# Recognition of an archaeal thioredoxin-like protein by a helical minibinder

The target, a thioredoxin-like fold domain-containing protein from unclassified Archaea: MVLKSDRLFNSCKSMECRQKSRNERQAEVRIMTKKNANNNVLTVFTMPNCPNCPKVKEKCEEISKELGLEFKIVNIKEDPLEGLMYQVMETPSIALNDETLFFAENPSRAEIKKAIKMNLK

The starting design, a minibinder of 91 residues: GSSDDDELIKDIALEMYDELLKILESLGFPKKKKRLKKMGRDKFAEAFVDLLKFIGFYDEFAEALRKNKGDKEKQAKIFKDFIEESLKKNA

Folding the sequences together gives this model.
Amino acid sequence: MVLKSDRLFNSCKSMECRQKSRNERQAEVRIMTKKNANNNVLTVFTMPNCPNCPKVKEKCEEISKELGLEFKIVNIKEDPLEGLMYQVMETPSIALNDETLFFAENPSRAEIKKAIKMNLK
Amino acid sequence: GSSDDDELIKDIALEMYDELLKILESLGFPKKKKRLKKMGRDKFAEAFVDLLKFIGFYDEFAEALRKNKGDKEKQAKIFKDFIEESLKKNA
């Protein structure tokens, strides 16, 4: 199936389009690099006696390494103000930058990656 | 917790909201200040009560406020001490 507009758009969704000029490719790389820059922080909120927390921490750490994100763990028993600021009342919870994406959930790796990619700076 | 204790905690959180914004600025926590400002006074007060219940500090915090009923300076200090301890661990 050859859908030229879809192929161009889909190729850009999955990264680079070979048909683009050098200047366009360099601009897209610069934009993607800025979006994935060191300023993106993935945070997992935890507390003691949290059965799902170990698995979610493991998934998020792996994903942060894969996507080049800073990775941070917040124990809301030790830092309750930080939990409050993200409106986190239950654990595990997952935030990207200033926005909590999952409250009290154990989402799949695919779900976490999708949410992150939709919300990168 | 009782509805009277909820209201006592909400009242101090509402009263201290603006001071907390100043504390966060002066101590160098601009991201926390921005998030607190976005949350707003009323939502902060509700969230603060719920968080104290979640982390198991509700009864202790409420009792401290009750023992100092009518003493606004001491109640403000109780709130500030809780906040500053939390900020210390974040440093």

The site centres on a short target helix bearing Pro80, Leu81, Leu84, Met85 and Tyr86. Surrounding target loops supply nonpolar Met47, Ile76 and Met89 and charged Lys77, Glu78, Asp79 and Asp98. The binder meets this surface with helices 2, 3 and 5.

All structures here, and all verdicts on whether a substitution helps, harms or preserves binding, are computed rather than measured. Substitutions are always in the binder, and each mutant is compared with the best design so far.

## Mutant 1

With leucine in place of Ala47 and methionine in place of Asp50, the modelled interface improves. Both original helix 3 residues only graze the target. Leucine now lies against target Gln87 and Met89, and methionine also meets Met89. Better burial of that nonpolar side chain plausibly helps, though neither substitution is tested alone. Both are carried forward.

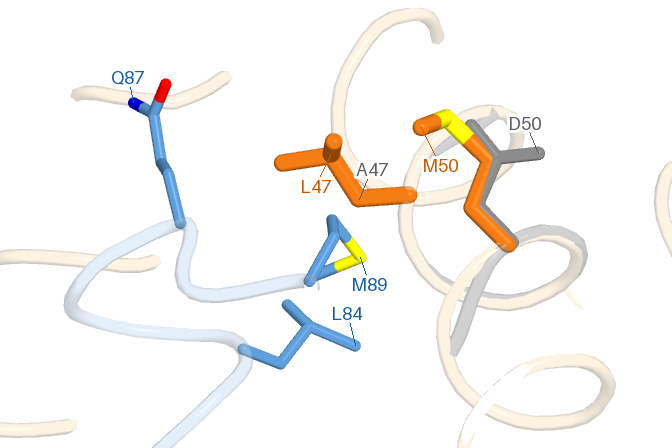
Leucine and methionine in place of Ala47 and Asp50, with old side chains gray, new ones orange and target Leu84, Gln87 and Met89 blue. Here and below, any dashes link polar atoms that lie close in one sampled model; the description keeps to bonds found in a majority of the models.

## Mutant 2

Phenylalanine in place of Leu51, with valine in place of Ile83, is predicted to be deleterious. The ring keeps leucine's partners and adds target Gly83, while valine, on helix 5, still touches target Leu81. Binder Met39, however, loses target Leu84, perhaps because the bulky ring disturbs nearby packing. Neither is kept.

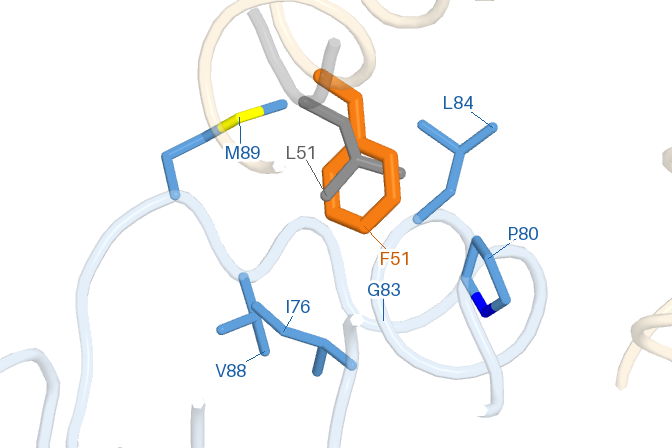
Phenylalanine in place of Leu51, near target Pro80, Gly83, Leu84 and Met89.

## Mutant 3

For tyrosine in place of Leu47 and alanine in place of Ser86, the predicted effect is negative. Tyrosine retains target Gln87 and Met89, while position 86, on helix 5, exchanges target Pro80 for Leu81. These modest differences do not explain the decline. Both are discarded.

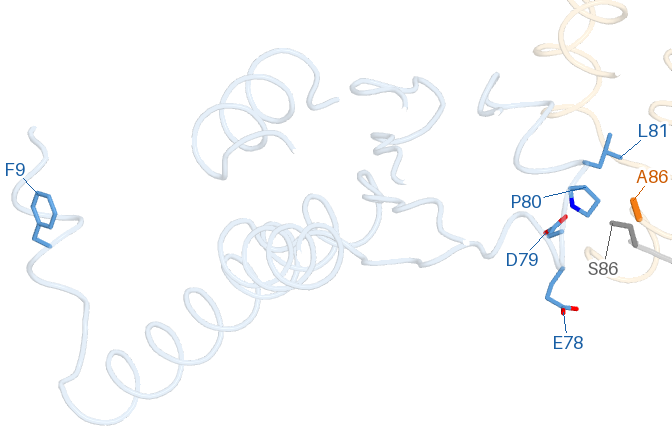
Alanine in place of Ser86, near target Asp79, Pro80 and Leu81.

## Mutant 4

The mutant with arginine in place of Leu47 and lysine in place of Glu60 is expected to be a much weaker binder, and is dropped. Arginine hydrogen-bonds to target Gln87 but leaves Met89, and the binder shifts. Position 60, on helix 4, has no lasting target contact either way. A charged group probably makes a poor cover for methionine.

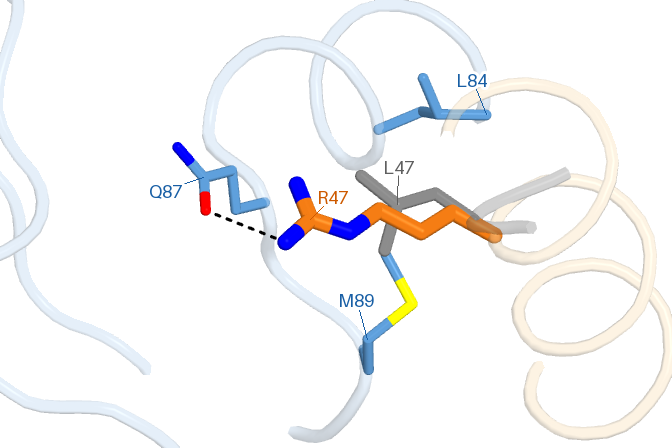
Arginine in place of Leu47, near target Leu84, Gln87 and Met89.

## Mutant 5

Tyrosine in place of Phe44 is predicted to be neutral. Either ring reaches from helix 3 to target Leu84. Binder Lys43 gains a hydrogen bond to target Gln87, possibly offset by binder Met39 and Phe48 losing target Leu84. Phenylalanine stays.

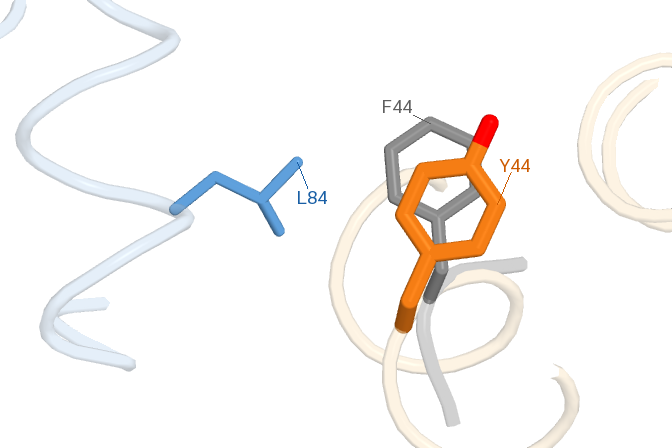
Tyrosine in place of Phe44, beside target Leu84.

## Mutant 6

With lysine in place of Leu51 and isoleucine in place of Leu87, the modelled interface deteriorates sharply. Previously, Leu51 rests among target Pro80, Leu84 and Met89, and Leu87 against target Leu81. The mutant cannot be placed reliably, so its contacts are unknown, but the cost of burying a charge is a plausible cause. Both leucines stay.

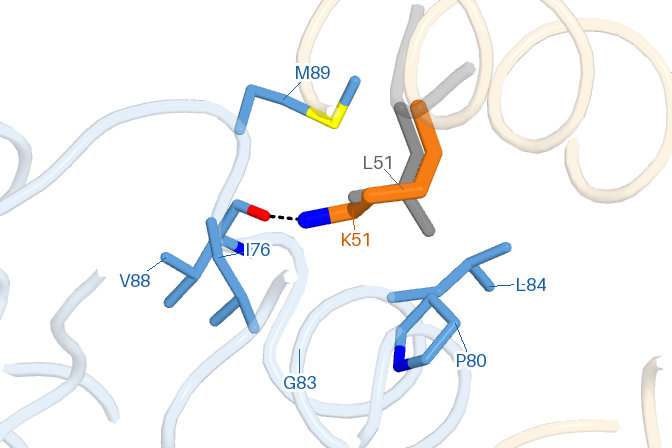
Lysine in place of Leu51, with target Pro80, Leu84 and Met89.

## Mutant 7

Tryptophan in place of Phe54, with serine in place of Ile55, is predicted to be strongly deleterious. Tryptophan keeps target Met47 and Ile76 and adds Lys77, but abandons Met89, Glu90 and Thr91. Serine loses isoleucine's hold on target Ile76 and Pro80, and the binder moves. Together they appear to spoil the fit of helix 3 against the target loops, and neither is retained.

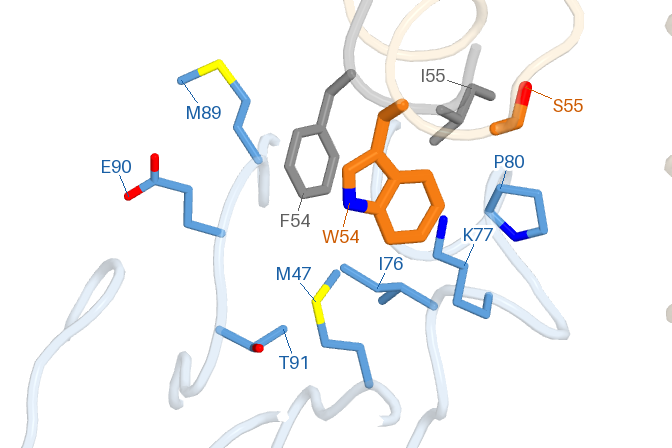
Tryptophan and serine in place of Phe54 and Ile55, near target Met47, Ile76, Pro80 and Met89.

## Mutant 8

The predicted effect of asparagine in place of Arg35 and valine in place of Leu36 is strongly negative. Both helix 2 positions still touch target Met85, but arginine's salt bridge to target Asp98 and hydrogen bonds to target Tyr86 and the Asp98 backbone disappear. Asparagine presumably lacks the necessary reach and charge. The pair is rejected.

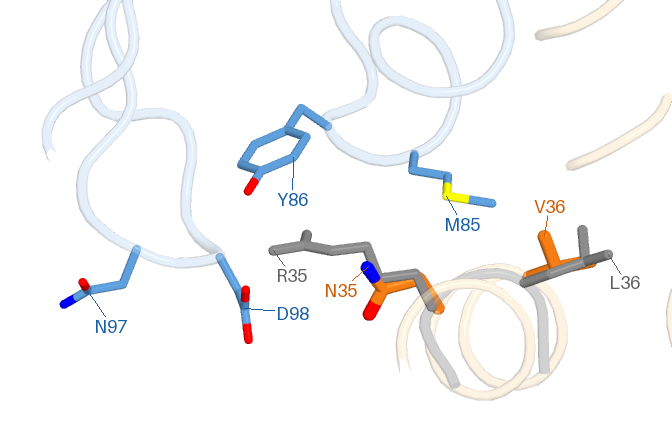
Asparagine and valine in place of Arg35 and Leu36, near target Met85, Tyr86 and Asp98.

## Mutant 9

Serine in place of Asn90 is predicted to be beneficial. At this end of helix 5, asparagine merely leans on target Asp79, whereas serine hydrogen-bonds to it. The shorter side chain seems to position its donor better. Serine joins the best design so far.

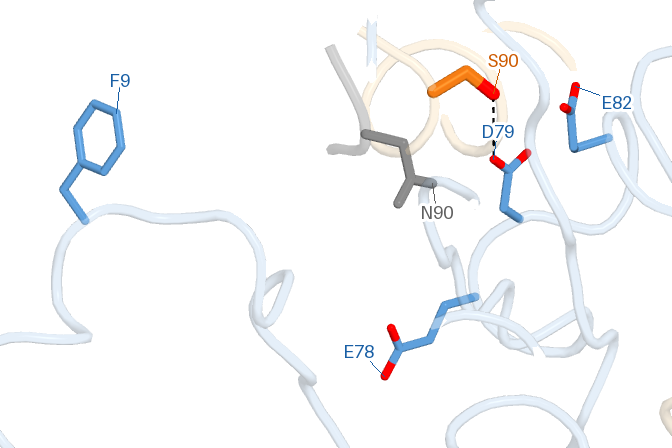
Serine in place of Asn90, near target Glu78, Asp79 and Glu82.

## Mutant 10

With threonine in place of Leu51 and alanine in place of Tyr58, the design is expected to be a stronger binder. Threonine keeps only target Pro80, but binder Leu47 now reaches target Leu84, and binder Ile55 gains a backbone hydrogen bond to target Lys77. A smaller residue may let helix 3 settle. Position 58, on helix 4, has no persistent target contact in either form, yet could contribute indirectly. Both are carried forward.

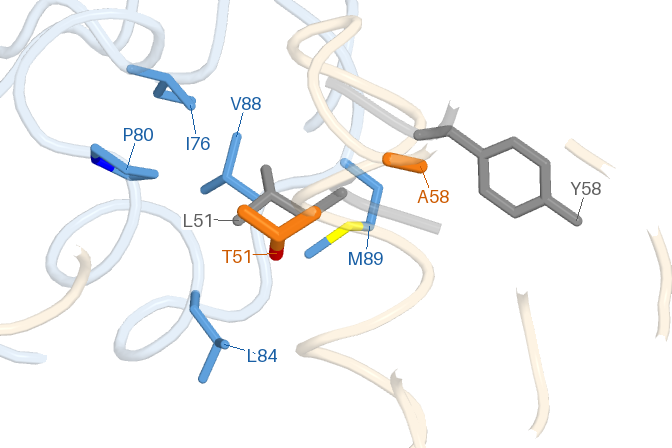
Threonine and alanine in place of Leu51 and Tyr58, with target Pro80, Leu84 and Met89.

## Mutant 11

Glycine in place of Arg35, with asparagine in place of Ser90, makes the modelled interface deteriorate greatly. Glycine only brushes target Met85, forfeiting Tyr86 and the Asp98 salt bridge, and may also loosen its helix. Asparagine gives up the hydrogen bond to target Asp79. A new salt bridge from binder Lys32 to that aspartate apparently cannot compensate. Neither is kept.

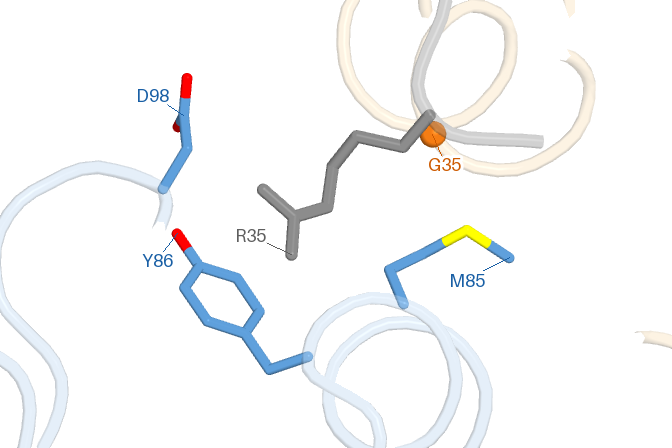
Glycine in place of Arg35, near target Met85, Tyr86 and Asp98.

## Mutant 12

Glutamate in place of Ile55 is predicted to be highly deleterious. It forms a salt bridge with target Lys77 but loses target Met47 and Ile76, while binder Phe54 loses target Glu90 and Thr91. Nonpolar packing seems worth more here than an ion pair. Isoleucine stays.

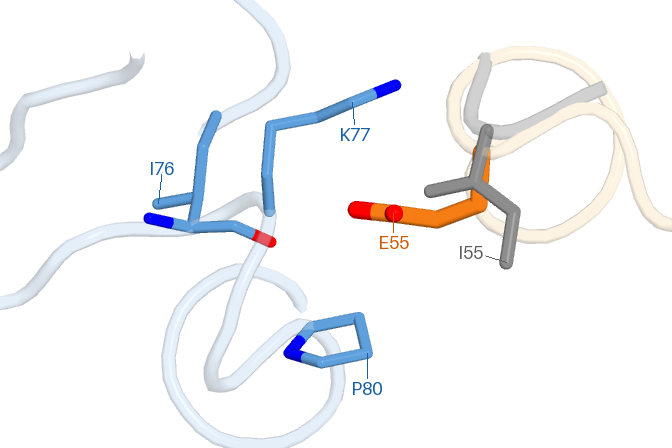
Glutamate in place of Ile55, near target Ile76, Lys77 and Pro80.

## Mutant 13

With valine in place of Leu24 and alanine in place of Lys89, the modelled interface is about as good as before. Position 24, on helix 1, only skims the target either way. Alanine, on helix 5, still meets target Glu78 and Asp79 but loses the Glu78 salt bridge, suggesting that this pairing adds little. Neither is adopted.

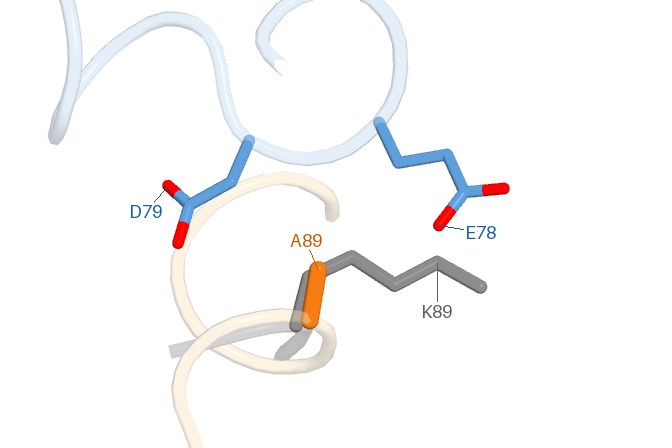
Alanine in place of Lys89, beside target Glu78 and Asp79.

## Mutant 14

For tyrosine in place of Ile55, the predicted effect is sharply negative. Tyrosine hydrogen-bonds to the backbone of target Ile76 but no longer packs against that residue or target Met47. Farther away, binder Arg35 loses its hydrogen bonds to the target backbone. The ring is probably too large to seat properly, and is rejected.

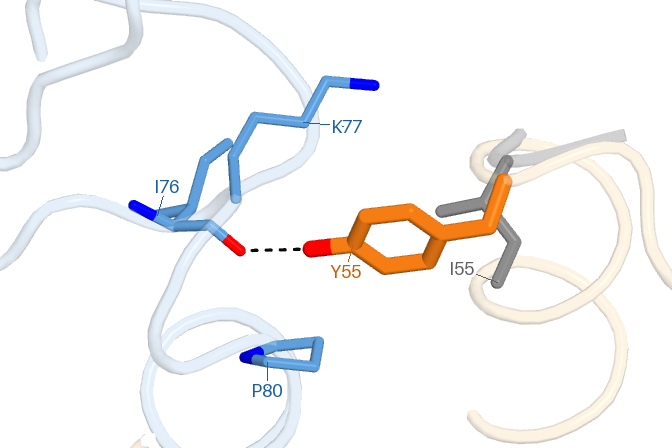
Tyrosine in place of Ile55, near target Ile76, Lys77 and Pro80.

## Mutant 15

Arginine in place of Leu24 gives what is expected to be a far weaker binder. Leucine lightly touches target Leu81 and Met85, whereas arginine finds no stable target partner. Backbone hydrogen bonds linking binder Arg35 and Ile55 to the target also vanish, so the harm may be indirect, through disturbed packing of the binder's helices. Leucine stays.

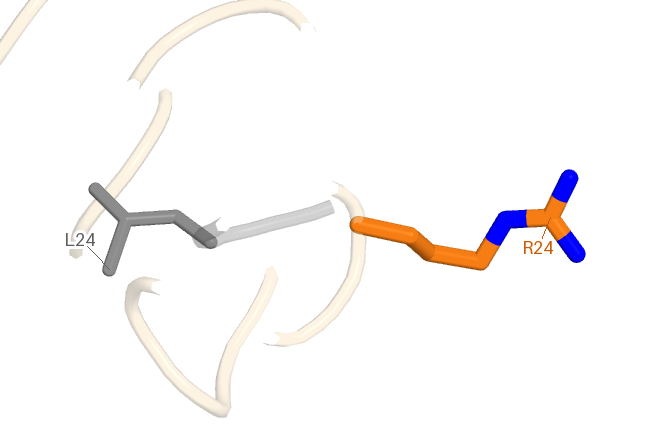
Arginine in place of Leu24, with no target residue near enough to draw.

## Mutant 16

With valine in place of Met39 and aspartate in place of Ser86, the modelled interface deteriorates severely. Valine, on helix 2, trades target Leu84 for Gln87. Aspartate puts a negative charge beside target Asp79, where serine offers a hydrogen bond. Repulsion and lost packing may both contribute, and neither substitution is kept.

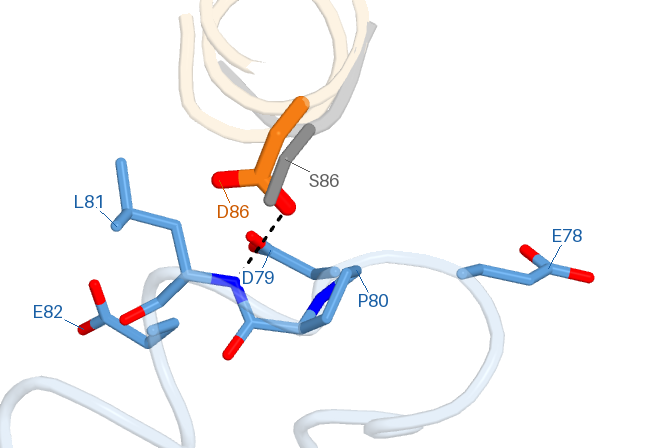
Aspartate in place of Ser86, near target Asp79, Pro80 and Leu81.

## What this target wants from a binder

The best design overall is mutant 10, which carries Leu47, Met50, Thr51, Ala58 and Ser90. Its interface is modelled with confidence, and it is expected to be a much stronger binder than the starting design.

Its sequence: GSSDDDELIKDIALEMYDELLKILESLGFPKKKKRLKKMGRDKFAELFVMTLKFIGFADEFAEALRKNKGDKEKQAKIFKDFIEESLKKSA

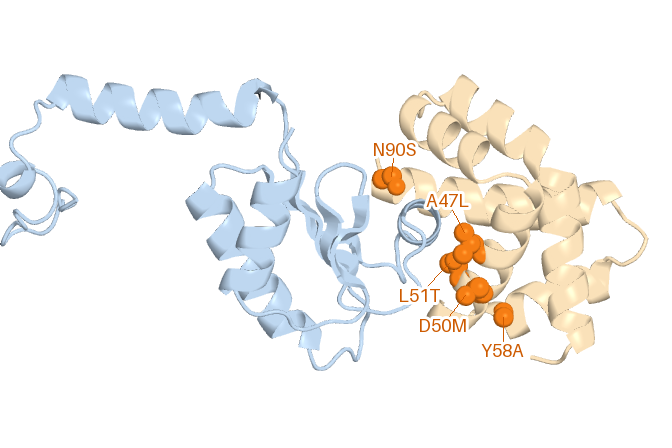
The final complex, with the target pale blue, the binder pale orange and side chains that differ from the start as orange spheres.

The predictions favor a nonpolar face on binder helix 3, with Leu47 and Met50 over target Met89, and Phe54 and Ile55 against target Met47 and Ile76. The evidence is clearest at position 55, where isoleucine far outperforms glutamate and tyrosine. At position 51, paired substitutions point to a compact, uncharged residue such as threonine. Binder Met39, Phe44 and Phe48 cover target Leu84, while binder Ile83 and Leu87 cover target Leu81.

Around this core, the predictions favor a long, positive arginine at binder position 35 to reach target Asp98, and small hydroxyl donors at 86 and 90 for target Asp79. They disfavor arginine at binder position 24 and charge or bulk at 55. On the less direct evidence of paired substitutions, they also disfavor positive charge or aromatic rings at 47 and 51, a shortened residue at 35, and an acid facing target Asp79.